# Reading a nanobody interface on the TruD TRUD domain

The target is the TRUD domain of tRNA pseudouridine synthase D from Aeromonas salmonicida: GVPNYYGEQRFGRGGNNLEAAKAMFAGKRIKDRNKRSLYLSAARSMLFNAIVSARIEQGLAHQLLAGDCVMLKGSHSIFSEEVLTPELAARLASGDVQLTASLWGRGRLASQGAAAEFEQAVLAPYAEWCDGLEKAGLDQDRRPLLL

The starting binder is a nanobody (VHH): QVQLVETGGGLVQPGGSLRLSCTASGFDFSKSPMRWVRQAPGKGLEWLSGILWRGGEKVYADSVKGRFTISRDNAKNTLYLQMNSLQPDDTAVYFCAALIVTALEFGGPLEMKIYWGQGTQVTVSS

The two are predicted to dock like this:
Amino acid sequence: GVPNYYGEQRFGRGGNNLEAAKAMFAGKRIKDRNKRSLYLSAARSMLFNAIVSARIEQGLAHQLLAGDCVMLKGSHSIFSEEVLTPELAARLASGDVQLTASLWGRGRLASQGAAAEFEQAVLAPYAEWCDGLEKAGLDQDRRPLLL
Amino acid sequence: QVQLVETGGGLVQPGGSLRLSCTASGFDFSKSPMRWVRQAPGKGLEWLSGILWRGGEKVYADSVKGRFTISRDNAKNTLYLQMNSLQPDDTAVYFCAALIVTALEFGGPLEMKIYWGQGTQVTVSS
Repeated sequence: GVPNYYGEQRFGRGGNNLEAAKAMFAGKRIKDRNKRSLYLSAARSMLFNAIVSARIEQGLAHQLLAGDCVMLKGSHSIFSEEVLTPELAARLASGDVQLTASLWGRGRLASQGAAAEFEQAVLAPYAEWCDGLEKAGLDQDRRPLLL
Repeated sequence: QVQLVETGGGLVQPGGSLRLSCTASGFDFSKSPMRWVRQAPGKGLEWLSGILWRGGEKVYADSVKGRFTISRDNAKNTLYLQMNSLQPDDTAVYFCAALIVTALEFGGPLEMKIYWGQGTQVTVSS
């Protein structure tokens, strides 16, 4: 499978939606509700892409971490387990489940343990954006890591 | 320059308690997940506990659940491990560790590195 990145369309021409999101989270008021929604979506998508990139860079595109949140193939059903098991690893290898990464928002992060630690470490440089997404009322969600 | 310095180790009798501290510098401690790991004589590294920077969620290995408590004080850049009901098989060198991620430029490549302290010896002797 290939990485399930959000494409450049999400971020606007030349990445201008990301620059606007950066300004918005730094305090700039955005009056237009449609523009505000677009900037929030761009920011959330960029954070997801960062997690995907980090997993690839660390050789973890196809490797379970303890606490990974996986999604059942063909559904939106998710779960995570604190301990890696050969059974879960086999289900990943067969395509019965697939790895996910966070779409950041309010609420409990669905990954736990080492996987949650990884995701939060990746997003630490963007803590202000995480705060902004939560204040805007977006909820935690999951997106498959690979297509 | 990232530094992690553990203190609070020592000799204690079975059933005793110790509180370990890990003082951090050289990075934004408040934005880093932190963990405790130990290495018993002749054995590999054993992850014990972690604490997230957002939400404050704490996770423990089954071997220490109910006996050990992880905590952090972001104002002091200090991570703690309260260890109660210590047993001889808790004898080990205890390390704190941080996974630190930096953005080389906004929206660009990320650099990831694990930093370790030098460790503090805990000996539980009957």

The site centers on a target helix carrying Ala116, Glu117, Gln120 and Ala121, which leads through a short loop at Pro125 and Tyr126 toward Trp129 and Glu134. All three of the nanobody's binding loops, CDR1, CDR2 and CDR3, reach this surface. Residues are numbered sequentially along each chain, without an antibody numbering scheme.

Every structure and binding effect here is computed, and none is measured. Each candidate is compared with the template, the best design up to that point, and its edits carry forward only if it replaces that template.

## The central helix and its flanks

The first candidate combines p.Val101Met and p.Phe106Tyr, and its predicted binding is weaker. In the template's CDR3, Val101 rests against target Ala121, Val122 and Pro125, while Phe106 meets target Lys22, Tyr126 and Trp129. The candidate cannot be placed reliably on the target, so its contacts are unknown. A longer side chain or an added hydroxyl may fit poorly, but the two effects cannot be separated.

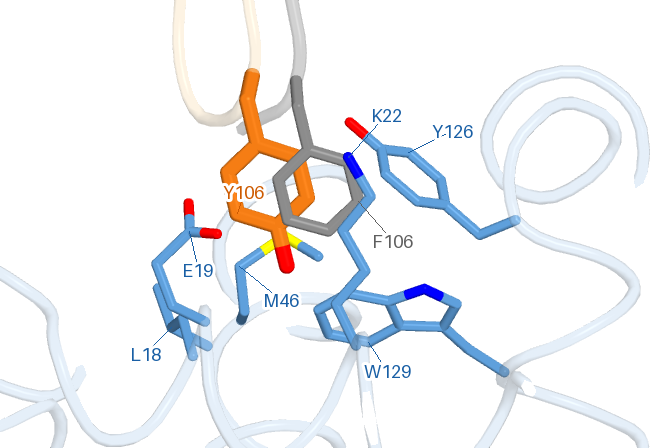
The p.Phe106Tyr edit near target Leu18, Lys22, Tyr126 and Trp129, with the old side chain gray, the new one orange and target residues blue. Dashes in these pictures mark polar contacts in a single prediction; the discussion ignores those that don't recur across predictions.

In CDR2, p.Leu52Ile is computed to be unfavorable. Binder Leu52 lies across target Ala116, Glu117 and Gln120, and the isoleucine version yields no dependable binding geometry. The two side chains have the same size and similar hydrophobicity, which suggests that moving the branch closer to the backbone disturbs either the fit or the loop.

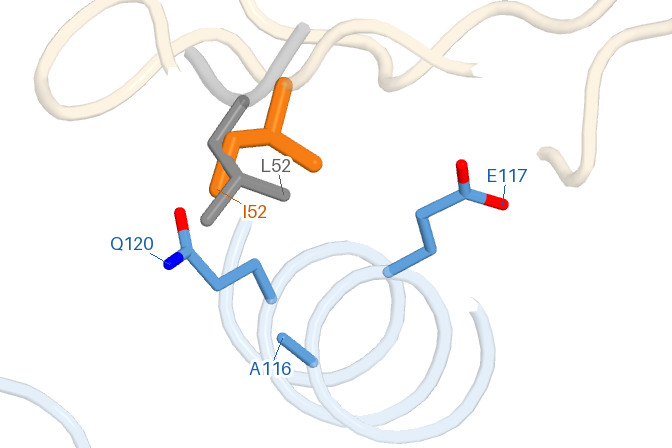
The p.Leu52Ile edit beside target Ala116, Glu117 and Gln120.

Pairing p.Leu52Asp with p.Val101Tyr is predicted to be damaging. Both original residues lay nonpolar carbon against the central helix, and the new arrangement is uncertain. Aspartate could bring a negative charge close to target Glu117, while tyrosine could crowd the space that valine fills near target Ala121.

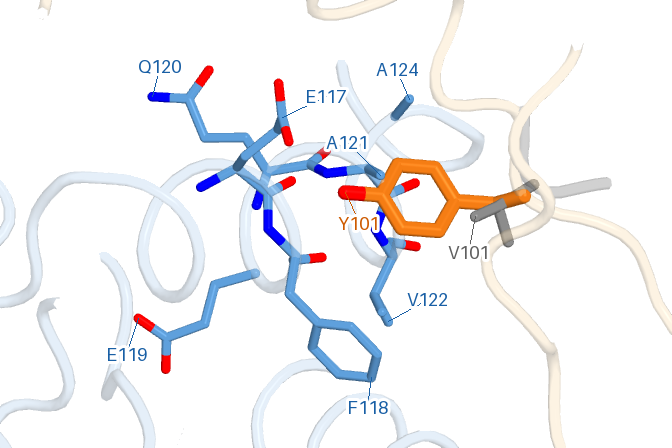
The p.Val101Tyr edit, overlaid on the template's pose, along the target stretch from Glu117 to Ala124.

Predicted binding is also weaker with p.Arg35Ser and p.Gly108Tyr. Binder Arg35 forms a salt bridge, a pairing of opposite charges, with target Glu117, whereas binder Gly108 only grazes target Tyr126. No trustworthy complex emerges. Serine cannot supply the charge, and replacing glycine may restrict CDR3, so either edit could be responsible.

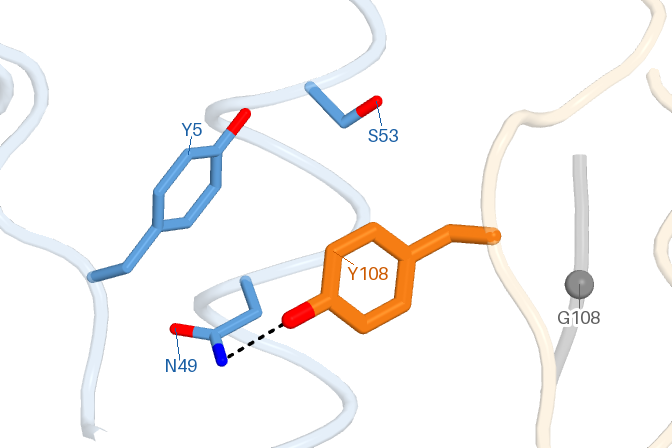
The p.Gly108Tyr edit with target Tyr5, Asn49 and Ser53.

## Around target Gln120 and the Pro125 loop

The candidate carrying p.Trp53Gln and p.Ala103Asp is computed to be unfavorable. Binder Trp53 covers target Gln120, Ala124 and Ala127 and hydrogen bonds with that glutamine, while binder Ala103 just reaches target Pro125 and Tyr126. The new contacts are unresolved. Losing a broad aromatic surface and putting a charge beside two rings are both plausible costs.

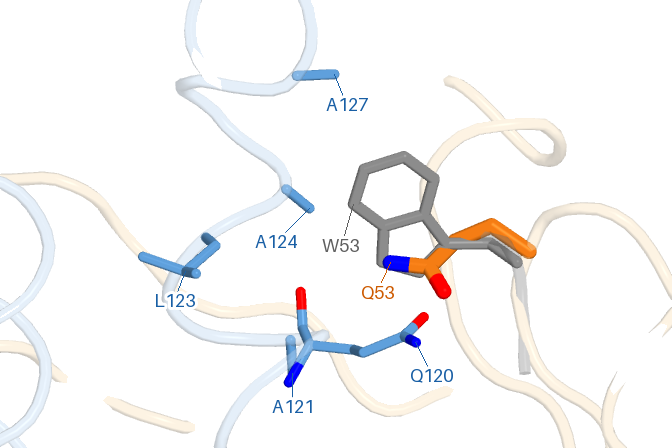
The p.Trp53Gln edit, overlaid on the template's pose, near target Gln120, Ala124 and Ala127.

With p.Arg54His and p.Ala103Val, predicted binding is stronger, and both edits enter the template. Binder His54 keeps arginine's contact with target Trp104 and its backbone hydrogen bond to target Gln120, but exchanges salt bridges with target Asp131 and Glu134 for a hydrogen bond to Glu134. Binder Val103 settles against target Pro125 and Tyr126, which alanine scarcely reaches. That added nonpolar contact may help, although this candidate cannot divide the credit between its edits.

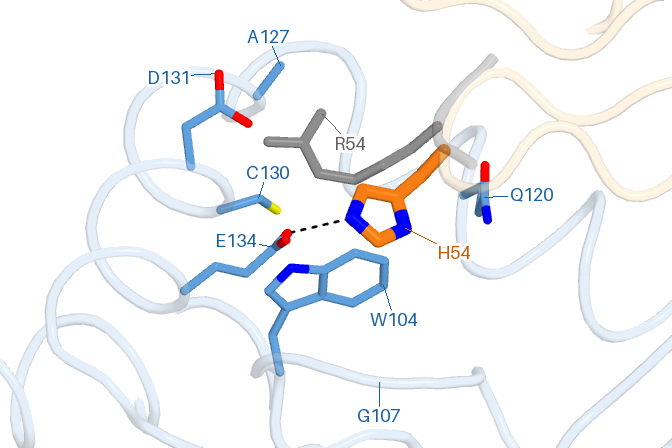
The p.Arg54His edit among target Trp104, Gln120, Asp131 and Glu134.

On this new template, p.Leu52Lys with p.Trp53Val is predicted to be severely damaging. These neighbors normally cover much of the target between Ala116 and Ala127, and their replacements leave the binder without a credible placement. Lysine might seem a good partner for target Glu117, but any attraction apparently fails to offset the loss of the leucine and tryptophan shapes.

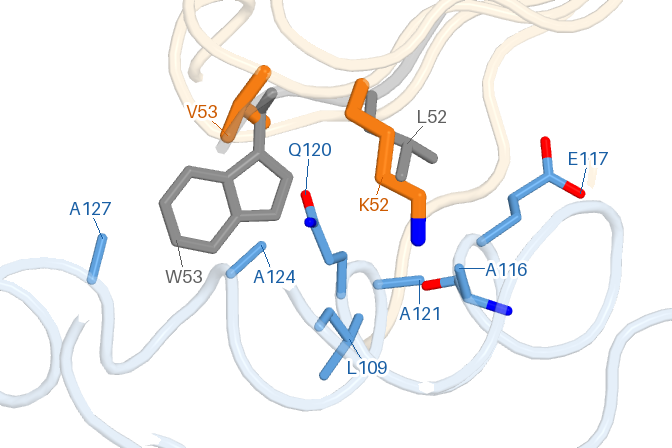
The p.Leu52Lys and p.Trp53Val edits, overlaid on the template's pose, near target Ala116, Glu117, Gln120 and Ala124.

The single edit p.Val103Ser makes predicted binding much weaker. Valine's contact with target Pro125 and Tyr126 gives way to a complex too uncertain to interpret. Since serine is smaller and polar, the result supports the inference that these target rings suit a nonpolar partner large enough to reach them.

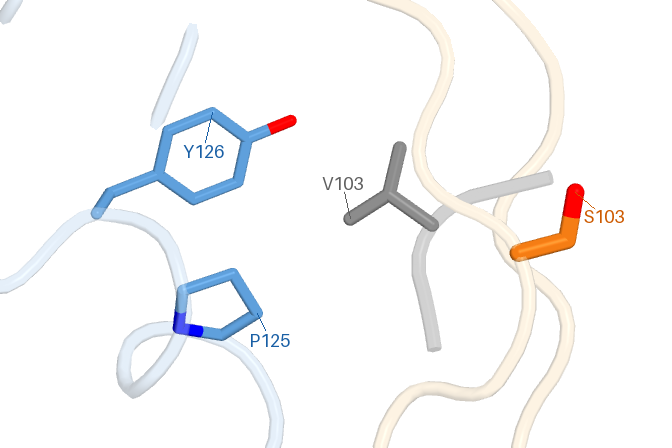
The p.Val103Ser edit beside target Pro125 and Tyr126.

## Target Glu117 and the surrounding rim

Together, p.Arg35Tyr and p.Glu57Trp are computed to be highly unfavorable. Binder Arg35 pairs with target Glu117, while binder Glu57 only brushes target Arg108 and Gln112. Neither new ring can be located with confidence. Removing the arginine again coincides with a loss, which hints that its salt bridge matters, but again a second edit could contribute.

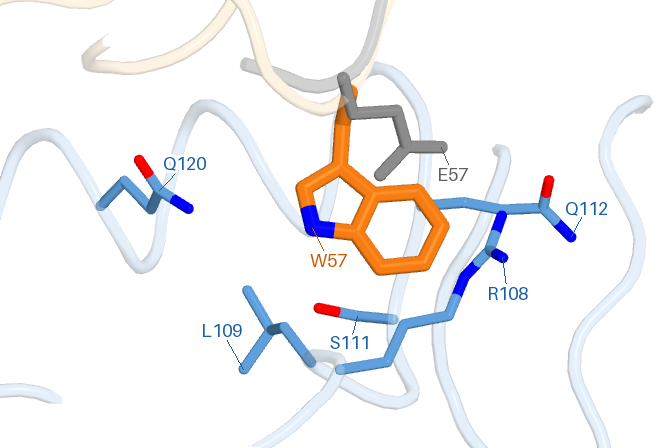
The binder edit p.Glu57Trp, overlaid on the template's pose, near target Arg108, Gln112 and Gln120.

At the base of CDR3, p.Leu99Ile is predicted to be advantageous and joins the template. Leucine contacts target Ala121, and isoleucine reaches both that residue and target Glu117. Elsewhere, binder Arg35 gains packing against target Glu117, and binder Trp53 against target Leu123. There are apparent costs too: binder Lys31, Pro33 and Val101 lose some contact, and binder Asp62 approaches the like-charged target Glu82. The altered branching may seat the whole binder better on the helix.

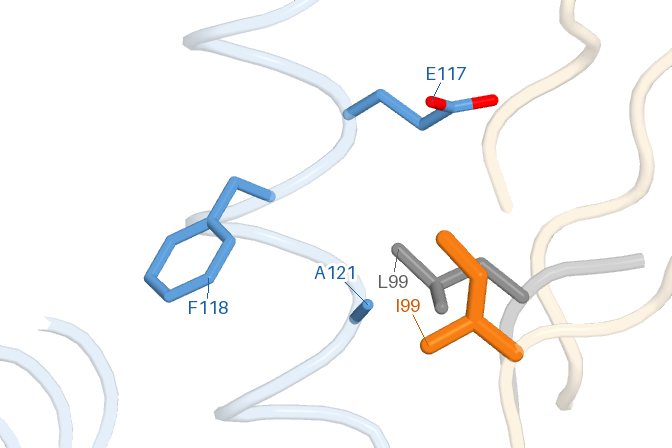
The p.Leu99Ile edit with target Glu117, Phe118 and Ala121.

Predicted binding is far weaker for the CDR1 pair p.Lys31Leu and p.Met34Tyr. Binder Lys31 and Met34 make only glancing contact with target Ala124 and Glu117, respectively, and the candidate has no well-defined bound position. The contacts do not explain so large a loss. Position 34 usually points into a nanobody's core, so tyrosine might distort the loop from within.

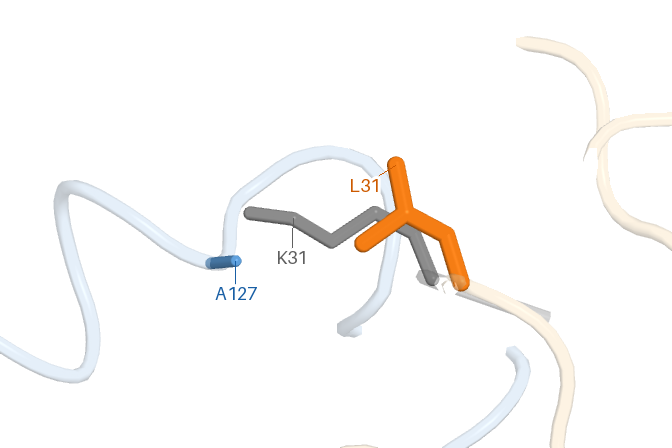
The p.Lys31Leu edit near target Ala127.

The edit p.Leu110Phe is predicted to be tolerated, with no clear gain, so the template keeps leucine. Leucine skims target Ala50, Glu57, Val122 and Tyr126, whereas phenylalanine lies against target Ser53, Ala54 and Glu57. Among other shifts, the binder's own Glu57 gains a salt bridge with target Arg108, while binder Phe106 loses contact with target Leu18 and Glu19. Gains and losses appear to cancel.

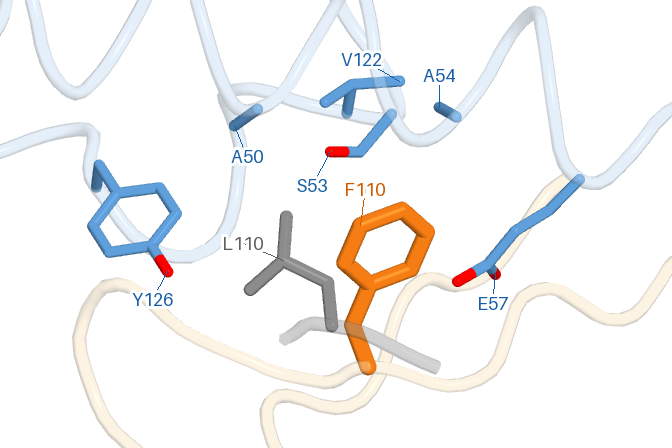
The p.Leu110Phe edit among target Ala50, Ser53, Ala54, Glu57 and Tyr126.

## The edges at target Glu134 and Trp129

With p.Gly55Arg, predicted binding is much stronger, and this candidate becomes the template. Glycine has no persistent contact with the target, whereas arginine forms a salt bridge with target Glu134. The long, positive side chain probably helps by giving a charged partner to an acid that binder His54 already hydrogen bonds.

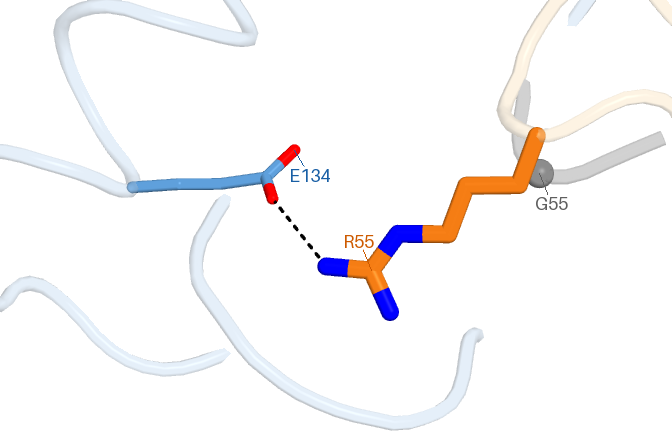
The p.Gly55Arg edit with target Glu134.

Predicted binding is essentially unchanged by p.Phe106Leu, which is not carried forward. Both side chains contact target Leu18, Glu19, Lys22 and Trp129. This patch seems to accept hydrophobic bulk without requiring an aromatic ring.

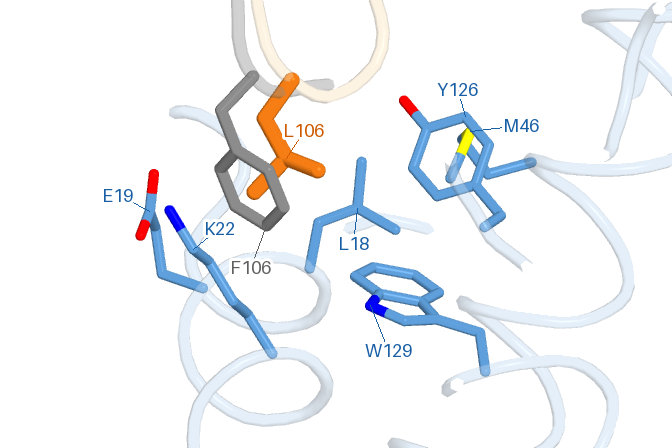
The p.Phe106Leu edit among target Leu18, Glu19, Lys22 and Trp129.

## The helix face from target Ala116 to Ala121

The edit p.Leu52His is computed to be strongly unfavorable. Histidine retains leucine's contacts with target Ala116, Glu117 and Gln120 and even adds a hydrogen bond to the glutamine. In the binder's framework, however, Trp47 loses packing against target Ala114 and Glu117, and Asp62 loses target Val83. A local hydrogen bond seems a poor trade for unsettling the neighboring surface.

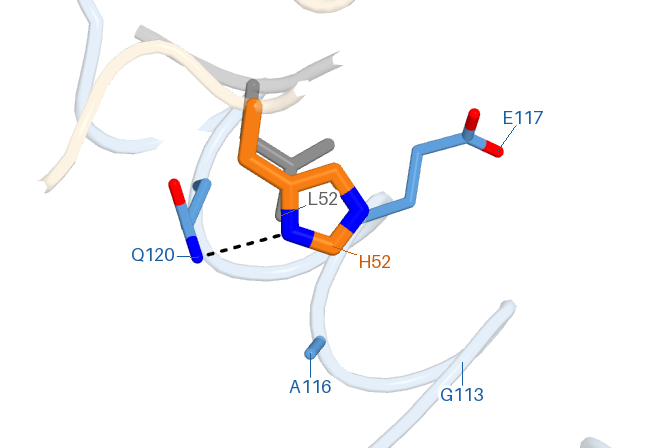
The p.Leu52His edit with target Gly113, Ala116, Glu117 and Gln120.

For p.Ile99Pro, predicted binding is weaker. Proline still touches target Ala121 but gives up target Glu117, against which binder Trp47 also stops packing. A new contact between binder Leu110 and target Ala50 apparently does not compensate. Proline's shorter reach and constrained backbone may both play a part.

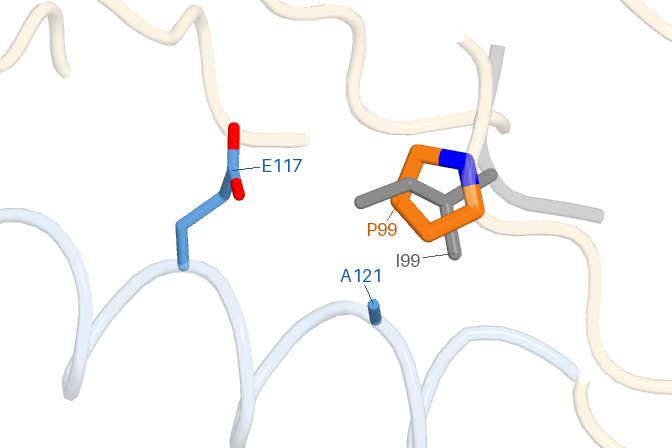
The p.Ile99Pro edit beside target Glu117 and Ala121.

Removing a side chain with p.Leu52Gly is predicted to be very damaging. Leucine's contacts with target Ala116, Glu117 and Gln120 shrink to a faint touch on the glutamine. Binder Trp47 also loses its packing against target Gly113 and Ala114 and its hydrogen bond to target Glu117, although binder Lys31 and Pro33 gain contacts. Leucine therefore appears both to cover the helix and to help hold the framework against it.

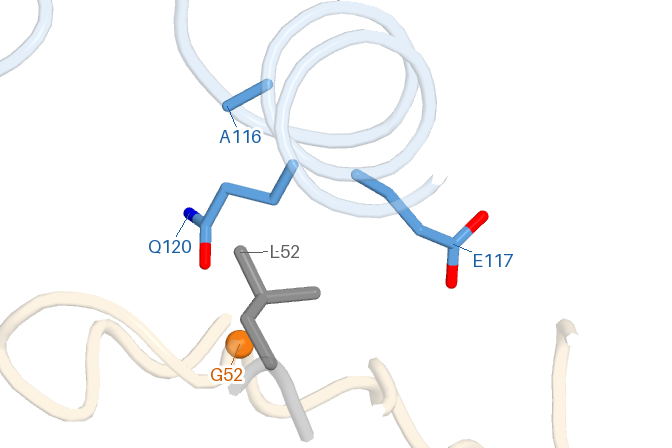
The p.Leu52Gly edit beside target Ala116, Glu117 and Gln120.

## The whole interface

The best design carries p.Arg54His, p.Gly55Arg, p.Leu99Ile and p.Ala103Val, and its predicted binding is much stronger than that of the starting nanobody, with a confidently modelled interface.

Its sequence is: QVQLVETGGGLVQPGGSLRLSCTASGFDFSKSPMRWVRQAPGKGLEWLSGILWHRGEKVYADSVKGRFTISRDNAKNTLYLQMNSLQPDDTAVYFCAAIIVTVLEFGGPLEMKIYWGQGTQVTVSS

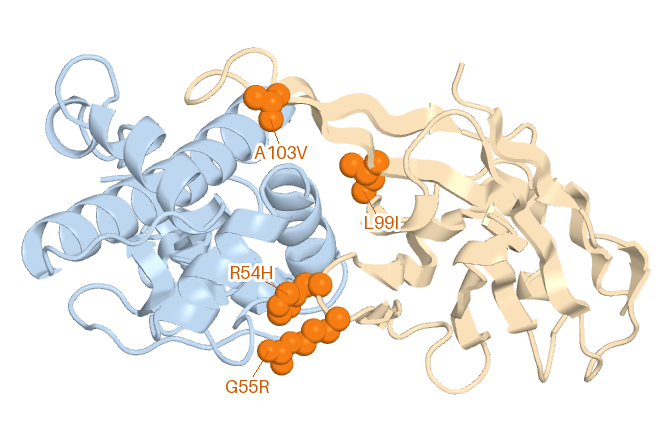
The whole final complex, with the target pale blue, the binder pale orange and the side chains that differ from the start shown as orange spheres.

The predictions favor a binder that covers the target's central helix with closely fitting hydrophobic side chains. Binder position 52 prefers leucine, even over isoleucine, while position 99 prefers isoleucine over leucine or proline. Binder Val101 and Val103 suit the target's Pro125 loop, and binder Trp47 and Trp53 supply broad aromatic contact. Positive charge is favored where it meets a target acid, most clearly binder Arg55 at target Glu134 and probably binder Arg35 at target Glu117. The evidence for binder Arg35, Trp53, His54 and Val101 is less direct, because each is edited only alongside another residue.

Binder positions 106 and 110 accept either leucine or phenylalanine. The predictions argue against shrinking the central hydrophobic residues or making them polar, and against gaining a local contact at the expense of the framework's fit to the helix.